Fitting a nanobody to a bacterial HEPN domain

A helical surface that mixes acidic and basic side chains with hydrophobic patches poses a chemical problem: a binder must cover the greasy parts while giving partners to the polar groups it buries. Here that surface belongs to the bacterial pEK499-p136 HEPN domain-containing protein. All structures and outcomes below are computed, and none is measured.

Target sequence: MMYEEVIRDFAQRTQKNLQAIEYLLKERKEGREVPEVFETTQLVNSTLGLLVFPQQQFVNDIPETPINELKKMGWPVPKACSAFPQVKNLNQLIRNLRNAIAHFNIEFIGDGQNQVSFIKVWNCRDNRKTWEAKLSVSDLQSITERFIELLLNK

Starting nanobody: QVQLQESGGGLVQPGGSLRLSCAASGFTDSIYAMGWFRQAPGKEREFVAASSRSGVRTNYADSVKGRFTISTDNAKNTVYLQMNSLNSGDTAVYYCAASTKLLSVSSDADRYDYWGQGTQVTVSS

Folding the sequences together gives this model.
């Protein structure tokens, strides 16, 4: 099996699982007896997996779409801490996110009601932060949707 | 708190086109999807179209597929509804709606937490 086929299969199954969560939430609202599901947890797990799963060569090929075009194309632009430069393009955004996740440089920020509302991610070199950003759960949904589409088209 | 402001409604001849806009303001970080519903006089409100915030996921009512296109501009927190090939059955008040429910690009109005005031679209016979 070619590695690209494995990446596409992973992305496709992740997409289908997220759609199944939405379906089950609808069925429960309509009163049907269905298993309990946790949409925020599943979204977060899916995003973390999707960003880390591809090999470095695939990450190198991610387009360098400029930061000023990202929002129009449906990608979130994370708010960087004022002490750090903004990412310049999509490739840098994905690399920085992937690096933060792979090194467990991630903090979950709750809303006071046992729900994750934001994540904070950062990169370090020599025990000093080199980049830090904050993403809403809505940003994670947008990243997941756009990244799956990117993976499926390779 | 999120506020939705619609624009672009009006009078149009059969076969004509209109483009509706809906801009969101306030705490838009909580919005996961935006969409359009409509209500004709004497009828129940019905789903028209919805899009995820990223624009990747869309959902259309069967009655508008191929004629209407939903799109987003996240730089402006705005959703658009391009309506082509309009007919008298499209005459209604069109409402913008926004959802704070994860994973939702739903035809179910109960999934939408914020609503605009509506804009009238009239297709003259």
């Amino acid at each position: 099996m070619m590695y690209e086929e494995v990446i596409r299969d992973f992305a496709q199954r992740t997409q289908k699982n997220l759609q199944a969560i939405e379906y089950l939430l609808k069925e429960r609202k309509e009163g049907r007896e269905v298993p309990e599901v946790f949409e925020t947890t599943q979204l977060v797990n899916s995003t973390l997996g999707l960003l880390v799963f591809p090999q470095q060569q695939f990450v190198n090929d991610i387009p360098e779409t400029p930061i000023n075009e990202l929002k129009k194309m449906g990608w979130p632009v994370p708010k960087a801490c004022s002490a750090f430069p903004q990412v310049k393009n999509l490739n840098q955004l994905i690399r920085n996110l992937r690096n933060a996740i792979a090194h467990f440089n991630i903090e979950f920020i709750g809303d006071g009601q046992n729900q994750v509302s934001f994540i904070k991610v950062w990169n370090c070199r020599d025990n000093r932060k080199t980049w830090e950003a904050k993403l809403s759960v809505s940003d994670l949904q947008s990243i997941t949707e756009r990244f799956i589409e990117l993976l499926l088209n390779k | 708190q999120v506020q939705l402001q619609e624009s672009g409604g009006g009078l149009v001849q059969p076969g004509g086109s209109l483009r509706l806009s809906c801009a969101a303001s306030g705490f838009t970080d909580s919005i996961y999807a935006m969409g359009w519903f409509r209500q004709a006089p004497g009828k129940e409100r019905e789903f028209v179209a919805a899009s995820s915030r990223s624009g990747v996921r869309t959902n259309y009512a069967d009655s508008v597929k191929g004629r209407f296109t939903i799109s987003t501009d996240n730089a402006k927190n705005t959703v658009y509804l391009q309506m082509n090939s309009l007919n008298s059955g499209d005459t209604a008040v069109y409402y913008c709606a926004a959802s704070t429910k994860l994973l939702s690009v739903s035809s179910d109005a109960d999934r939408y937490d914020y609503w605009g005031q509506g804009t009238q679209v009239t297709v003259s016979s």

Numbering runs sequentially along each chain, without an antibody scheme. Swaps are always in the binder, whose binding loops are CDR1, CDR2 and CDR3. Each trial modifies the best design so far, called the template.

The first trial combines Asp29→Ser in CDR1 with Gly55→Tyr and Val56→Lys in CDR2. Asp29 grazes target Phe118, Ser136 and Ser138, Gly55 grazes target Arg146, and Val56 rests against target Glu145, Arg146 and Glu149. Do these swaps sacrifice predicted binding strength? Yes, a great deal. The variant has no reliable placement, so the starting design stays. Bulkier residues may crowd CDR2, though no swap is isolated.

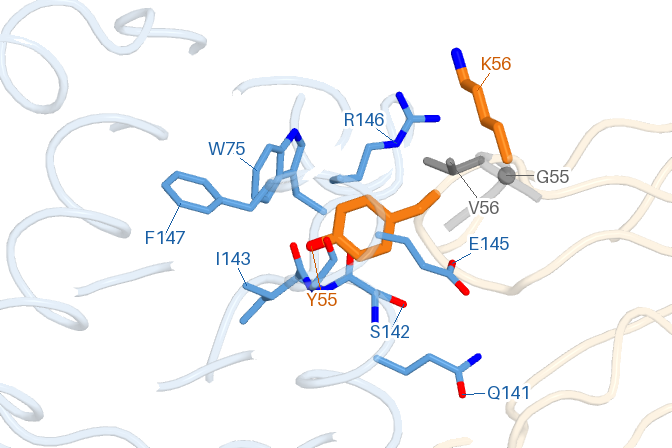
Val56→Lys and Gly55→Tyr overlaid on the template's pose near target Glu145 and Arg146, with old side chains gray, new ones orange and target residues blue. Dashes in these pictures mark polar contacts in a single prediction; a bond that most other predictions lack is treated as absent in the text.

Next, Val56→Ala trims the side chain lying on target Glu145, Arg146 and Glu149, while Ser104→Thr enlarges a CDR3 residue that brushes target Glu22. Is the modelled binder stronger or weaker than the template? Much weaker, and it is set aside. Without a dependable structure, the effects of trimming one residue and branching the other cannot be separated.

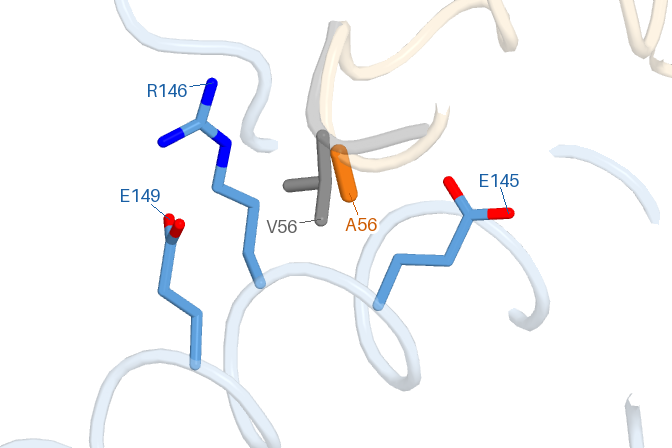
Val56→Ala overlaid on the template's pose beside target Glu145, Arg146 and Glu149.

Val56→Ala, at the same target patch, is now paired with Lys101→Arg in CDR3, where the lysine has no lasting target contact. Does this weaken or strengthen the predicted grip? It weakens it sharply, and the template stands. The binding geometry is uncertain, and the old contacts do not explain so large a loss.

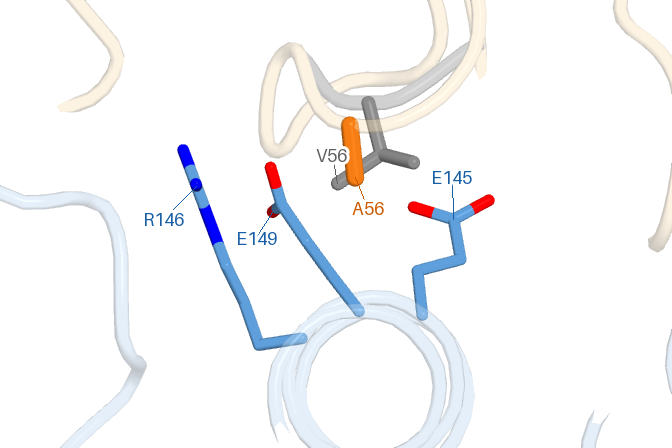
Val56→Ala with target Glu145, Arg146 and Glu149.

Another trial makes Val56→His, Arg57→Thr and Ser104→Thr. Val56 covers the patch around target Arg146, Arg57 in CDR2 forms a salt bridge with target Glu22 and leans on Glu145, and Ser104 skims that same Glu22. Is this variant predicted to be the better binder? No, far worse, and it is dropped. No convincing complex emerges. Threonine cannot replace arginine's charge or reach, which may contribute.

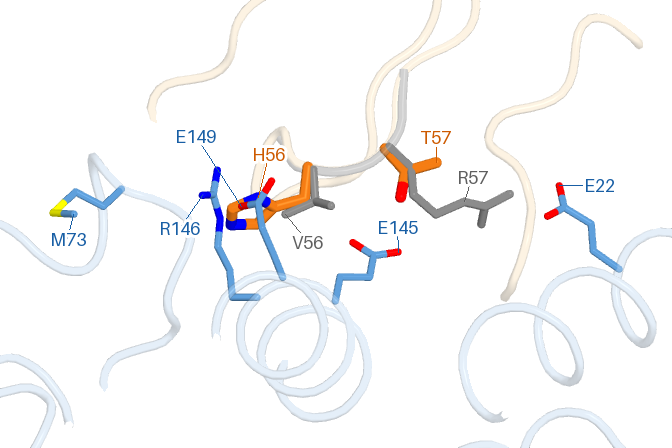
Val56→His and Arg57→Thr overlaid on the template's pose near target Glu22, Glu145 and Arg146.

Ser30→Asp adds a charge at a CDR1 position with no regular target partner, while Val56→Ala shortens the residue against target Glu145, Arg146 and Glu149. Does the pair strengthen modelled binding? No, binding becomes much weaker, and neither swap is kept. With the placement unresolved, the cause is unclear.

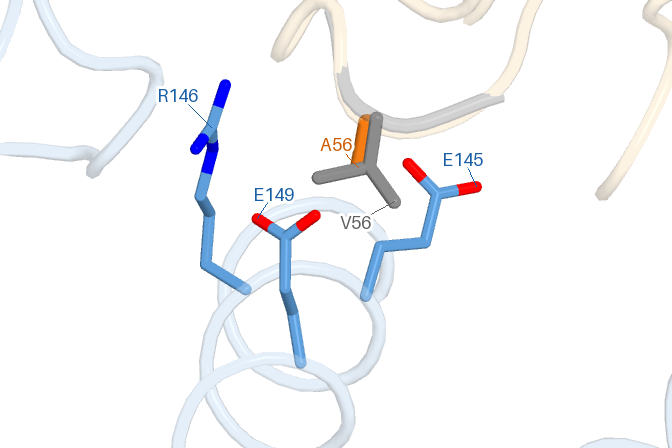
Val56→Ala overlaid on the template's pose, facing target Glu145, Arg146 and Glu149.

Val56→Ala, at that same patch, next accompanies Leu102→Ile in CDR3, where leucine nestles against target Glu39, Thr40, Leu43 and Val137. Does predicted affinity exceed the template's? Yes, it is enhanced, and this becomes the template. Ala56 keeps target Glu145 and Arg146 but loses Glu149, and Ile102 keeps its neighbors except Val137. Binder Ser54 now meets target Gly74, and binder Arg57 gains a salt bridge with target Glu145. Since Ala56 also appears in much weaker variants, isoleucine's branching may help seat the binder, although it is never tested alone.

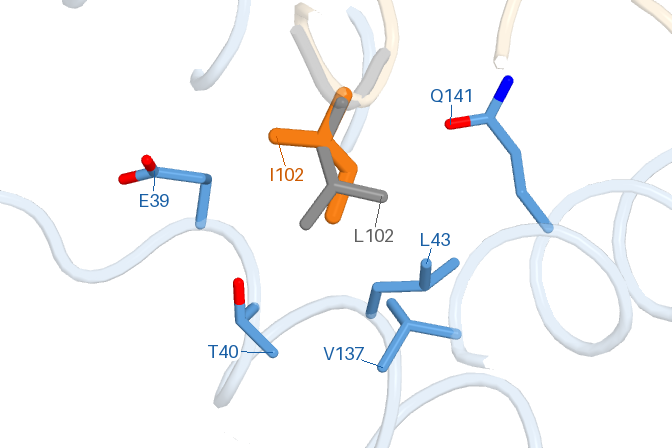
Leu102→Ile among target Glu39, Thr40, Leu43 and Val137.

Now come Ala56→Lys, Arg57→Ile and Ile102→Leu. Ala56 touches target Glu145 and Arg146, Arg57 pairs with target Glu22 and Glu145, and Ile102 lies against target Glu39, Thr40 and Leu43. Is predicted strength sacrificed? Yes, heavily, so the template stays. The variant finds no settled position. Losing arginine's salt bridges is a plausible cause, but either other swap could matter.

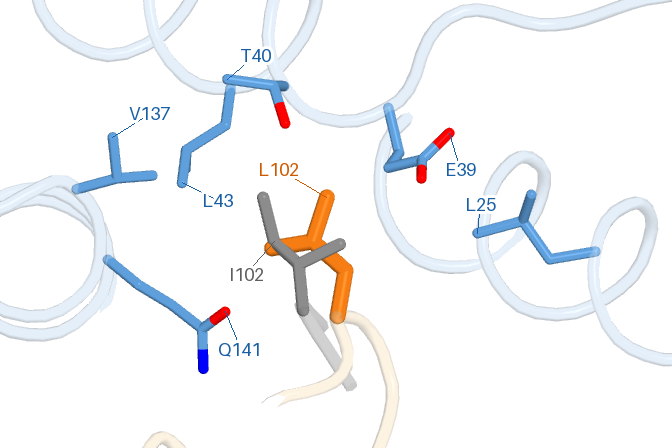
Ile102→Leu overlaid on the template's pose near target Glu39, Thr40 and Leu43.

Tyr32→Thr removes a CDR1 ring lying against target Val137, Ser138 and Gln141, and Arg111→Ser shortens a CDR3 residue touching target Lys29. Which describes the modelled variant, stronger or weaker? Stronger, and both swaps carry forward. Thr32 touches target Ser138 and hydrogen-bonds through its backbone to Gln141, while Ser111 hydrogen-bonds to target Lys29. Binder Asp29 gains a backbone hydrogen bond to target Ser136, and binder Ile102 and Leu103 pick up target Val137 and Glu39 respectively, although binder Arg57 loses its bridge to target Glu145. Relieved repulsion at target Lys29 and more room for CDR1 could each contribute.

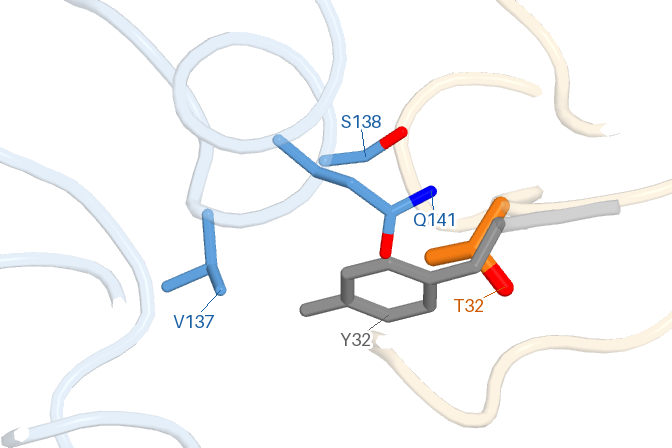
Tyr32→Thr beside target Val137, Ser138 and Gln141.

The next trial joins Ser30→His, Ile31→Tyr and Lys101→Arg. Ser30 now brushes target Ser138, Ile31 hydrogen-bonds to it through the backbone, and Lys101 has no consistent partner. What happens to the predicted grip? It strengthens, giving a new template. His30 settles against target Ser117 and Phe118, Tyr31 retains the backbone bond, and binder Asp29 also meets target Phe118. Binder Thr32 trades its hydrogen bond to target Gln141 for simple contact. Better coverage of the phenylalanine ring may outweigh the placement of Arg101 near the like charge of target Lys29, but the swaps share the credit.

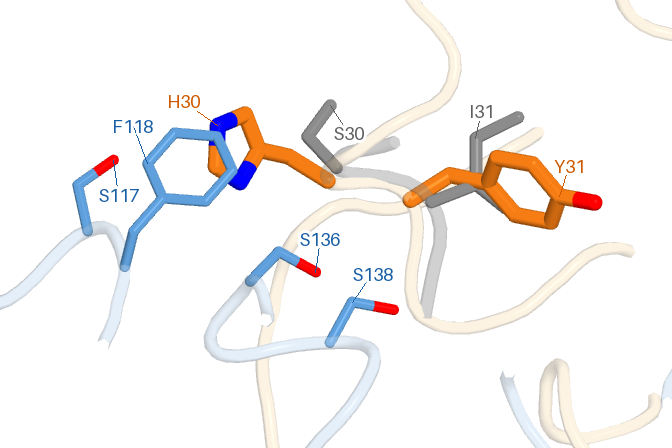
Ser30→His and Ile31→Tyr near target Ser117, Phe118 and Ser138.

Thr32→Arg, Ser54→Ala and Ala56→Arg follow. Thr32 touches target Ser138 and Gln141, and Ala56 touches target Glu145 and Arg146. Ser54, in CDR2, sits against target Gly74 and Ser142, hydrogen-bonds to Glu145 and makes a backbone bond with Arg146. Is this predicted to bind better? No, far worse, and it is discarded. Its orientation is unreliable. Alanine lacks serine's hydroxyl, and the long arginines may not fit.

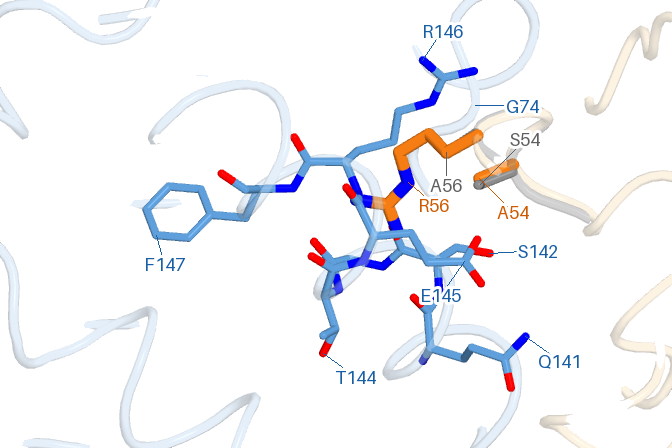
Ala56→Arg and Ser54→Ala overlaid on the template's pose near target Ser142, Glu145 and Arg146.

Another set is Asp29→Leu, Ser54→Asn and Ala56→Tyr. Asp29 now forms a salt bridge with target Lys79 besides meeting Phe118 and Ser136, while Ser54 and Ala56 both engage target Glu145 and Arg146. Does modelled binding strengthen? No, it weakens greatly, leaving the template in place. No trustworthy complex results. Leucine cannot form the salt bridge, and the larger CDR2 residues may crowd the target helix.

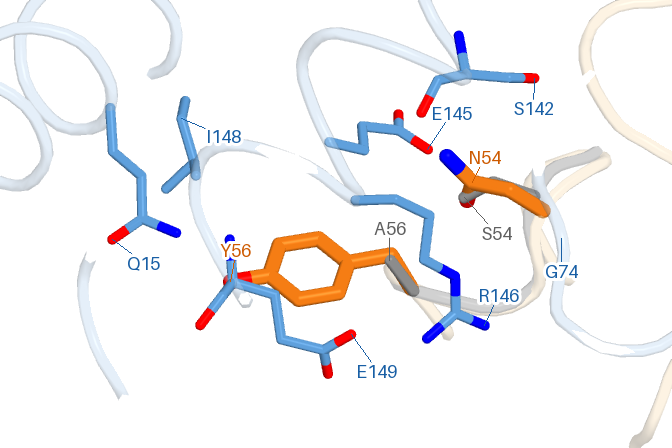
Ser54→Asn and Ala56→Tyr overlaid on the template's pose near target Gly74, Glu145 and Arg146.

Arg53→Tyr and Arg57→Phe put aromatic rings into CDR2. Arg53 hydrogen-bonds to target Ser138, and Arg57 pairs with target Glu22 while resting on Glu145. Is predicted affinity enhanced? No, it is greatly diminished, and the arginines stay. The fit is unresolved, but neutral rings probably suit this acidic, polar surface poorly.

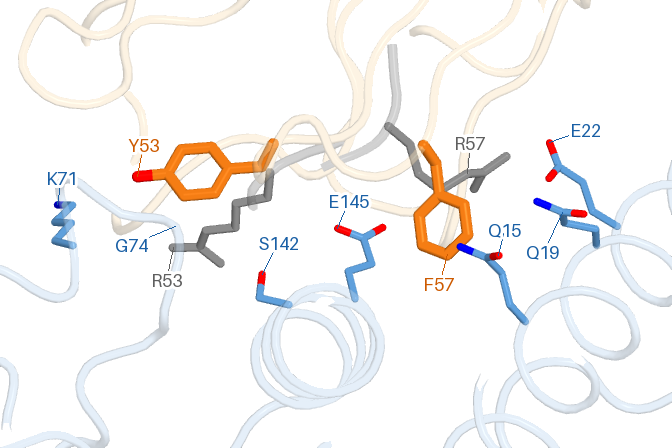
Arg57→Phe and Arg53→Tyr overlaid on the template's pose near target Glu22, Ser142 and Glu145.

Thr32→Ile changes the residue against target Ser138 and Gln141, and Ser52→Ala changes a CDR2 residue that hydrogen-bonds to target Glu145. Do they cost predicted strength? Yes, a large amount, so neither is adopted. The model cannot place the variant with confidence. Both swaps remove hydroxyls, and leaving the target glutamate short of a donor may be especially costly.

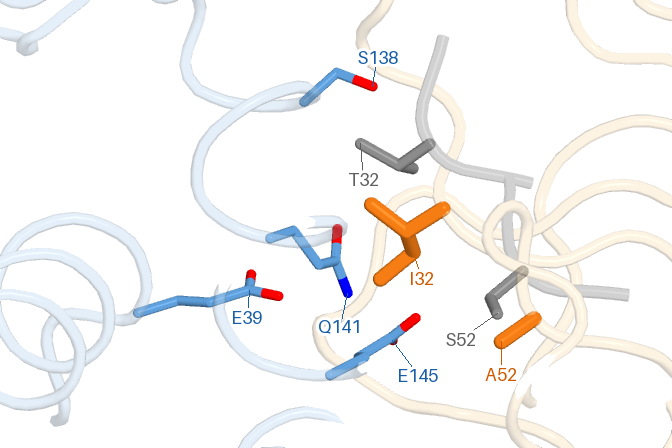
Thr32→Ile and Ser52→Ala with target Ser138, Gln141 and Glu145.

Ser52→Gln lengthens that partner of target Glu145, while Val105→Ala trims a CDR3 residue in faint contact with target Glu22. Is the modelled binder stronger or weaker? Far weaker, and the template is unchanged. No firm binding mode appears. Glutamine can donate hydrogen bonds, so length may matter here as well as polarity, unless the valine swap is responsible.

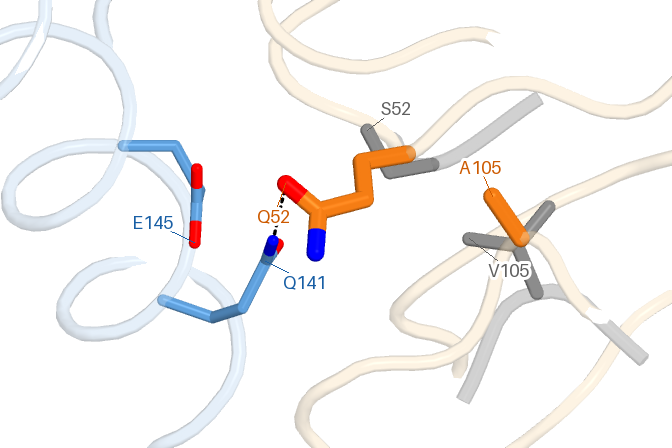
Ser52→Gln and Val105→Ala with target Gln141 and Glu145.

Tyr31→Arg and Gly55→Glu each introduce a charge. Tyr31 bonds to target Ser138 through its backbone, and Gly55 only skims target Arg146. Does the predicted grip tighten or loosen? It loosens severely, and both swaps are dropped. The complex is poorly defined. Glutamate might seem to suit the target arginine, but this loop may need glycine's flexibility or small size.

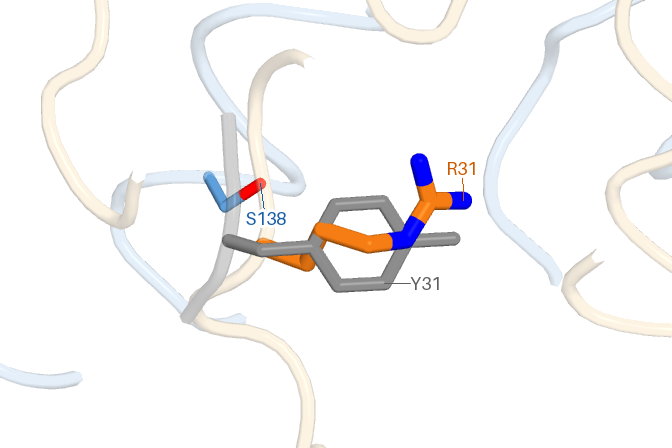
Tyr31→Arg overlaid on the template's pose beside target Ser138.

Asp29→Glu, Ser54→Thr and Ser104→Leu each enlarge a side chain. Asp29 engages target Lys79, Phe118 and Ser136, Ser54 bonds to target Glu145 and Arg146, and Ser104 grazes target Glu22. Is this the better predicted binder? No, it is far worse and is not kept. Its placement is doubtful. Glutamate preserves the charge and threonine the hydroxyl, which suggests a problem of shape, possibly including the leucine.

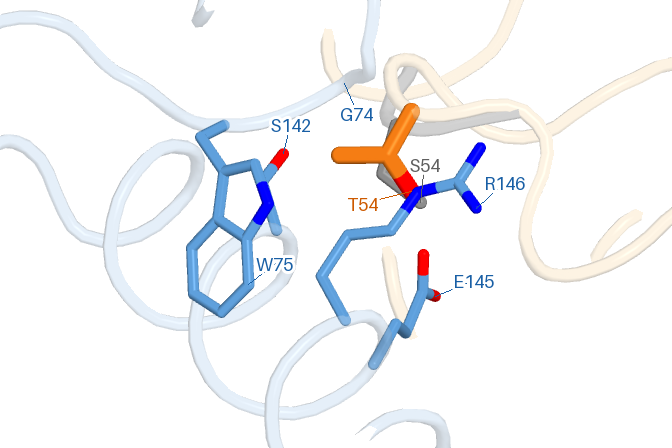
Ser54→Thr overlaid on the template's pose near target Gly74, Ser142 and Glu145.

The best design overall carries Ser30→His, Ile31→Tyr, Tyr32→Thr, Val56→Ala, Lys101→Arg, Leu102→Ile and Arg111→Ser. It is predicted to bind far better than the start, with a confidently modelled interface.

Final nanobody: QVQLQESGGGLVQPGGSLRLSCAASGFTDHYTAMGWFRQAPGKEREFVAASSRSGARTNYADSVKGRFTISTDNAKNTVYLQMNSLNSGDTAVYYCAASTRILSVSSDADSYDYWGQGTQVTVSS

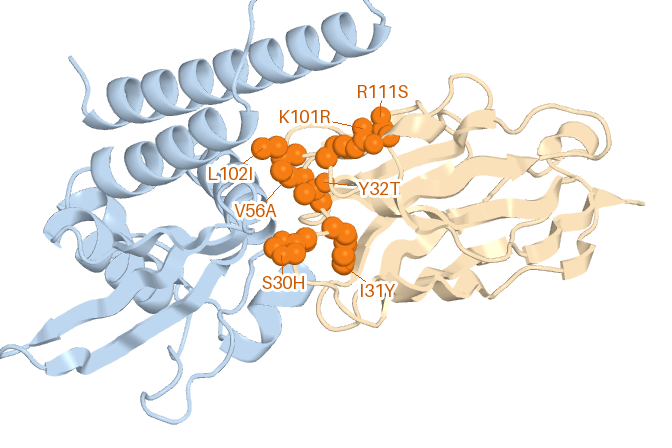
The whole final complex, with the target pale blue, the binder pale orange and side chains that differ from the start as orange spheres.

Because swaps always come in groups, the preferences at single positions are inferences. In CDR2, the predictions favor small hydroxyl donors at 52 and 54 for target Glu145, glycine at 55, alanine at 56 when accompanied by Ile102, and arginines at 53 and 57 for target Ser138 and Glu22. In CDR1, they favor Asp29 opposite target Lys79, His30 against target Phe118, backbone bonding from 31 to target Ser138, and a compact threonine at 32. In CDR3, they favor hydrophobic Ile102 at target Leu43 and Val137, Leu103 at target Leu18 and Ile21, and acidic or polar partners, Asp108 and Ser111, for target Lys29. They argue against adding bulk at 52 or 54 through 56, removing the hydroxyls that meet target Glu145, or giving up the positive charge at 57.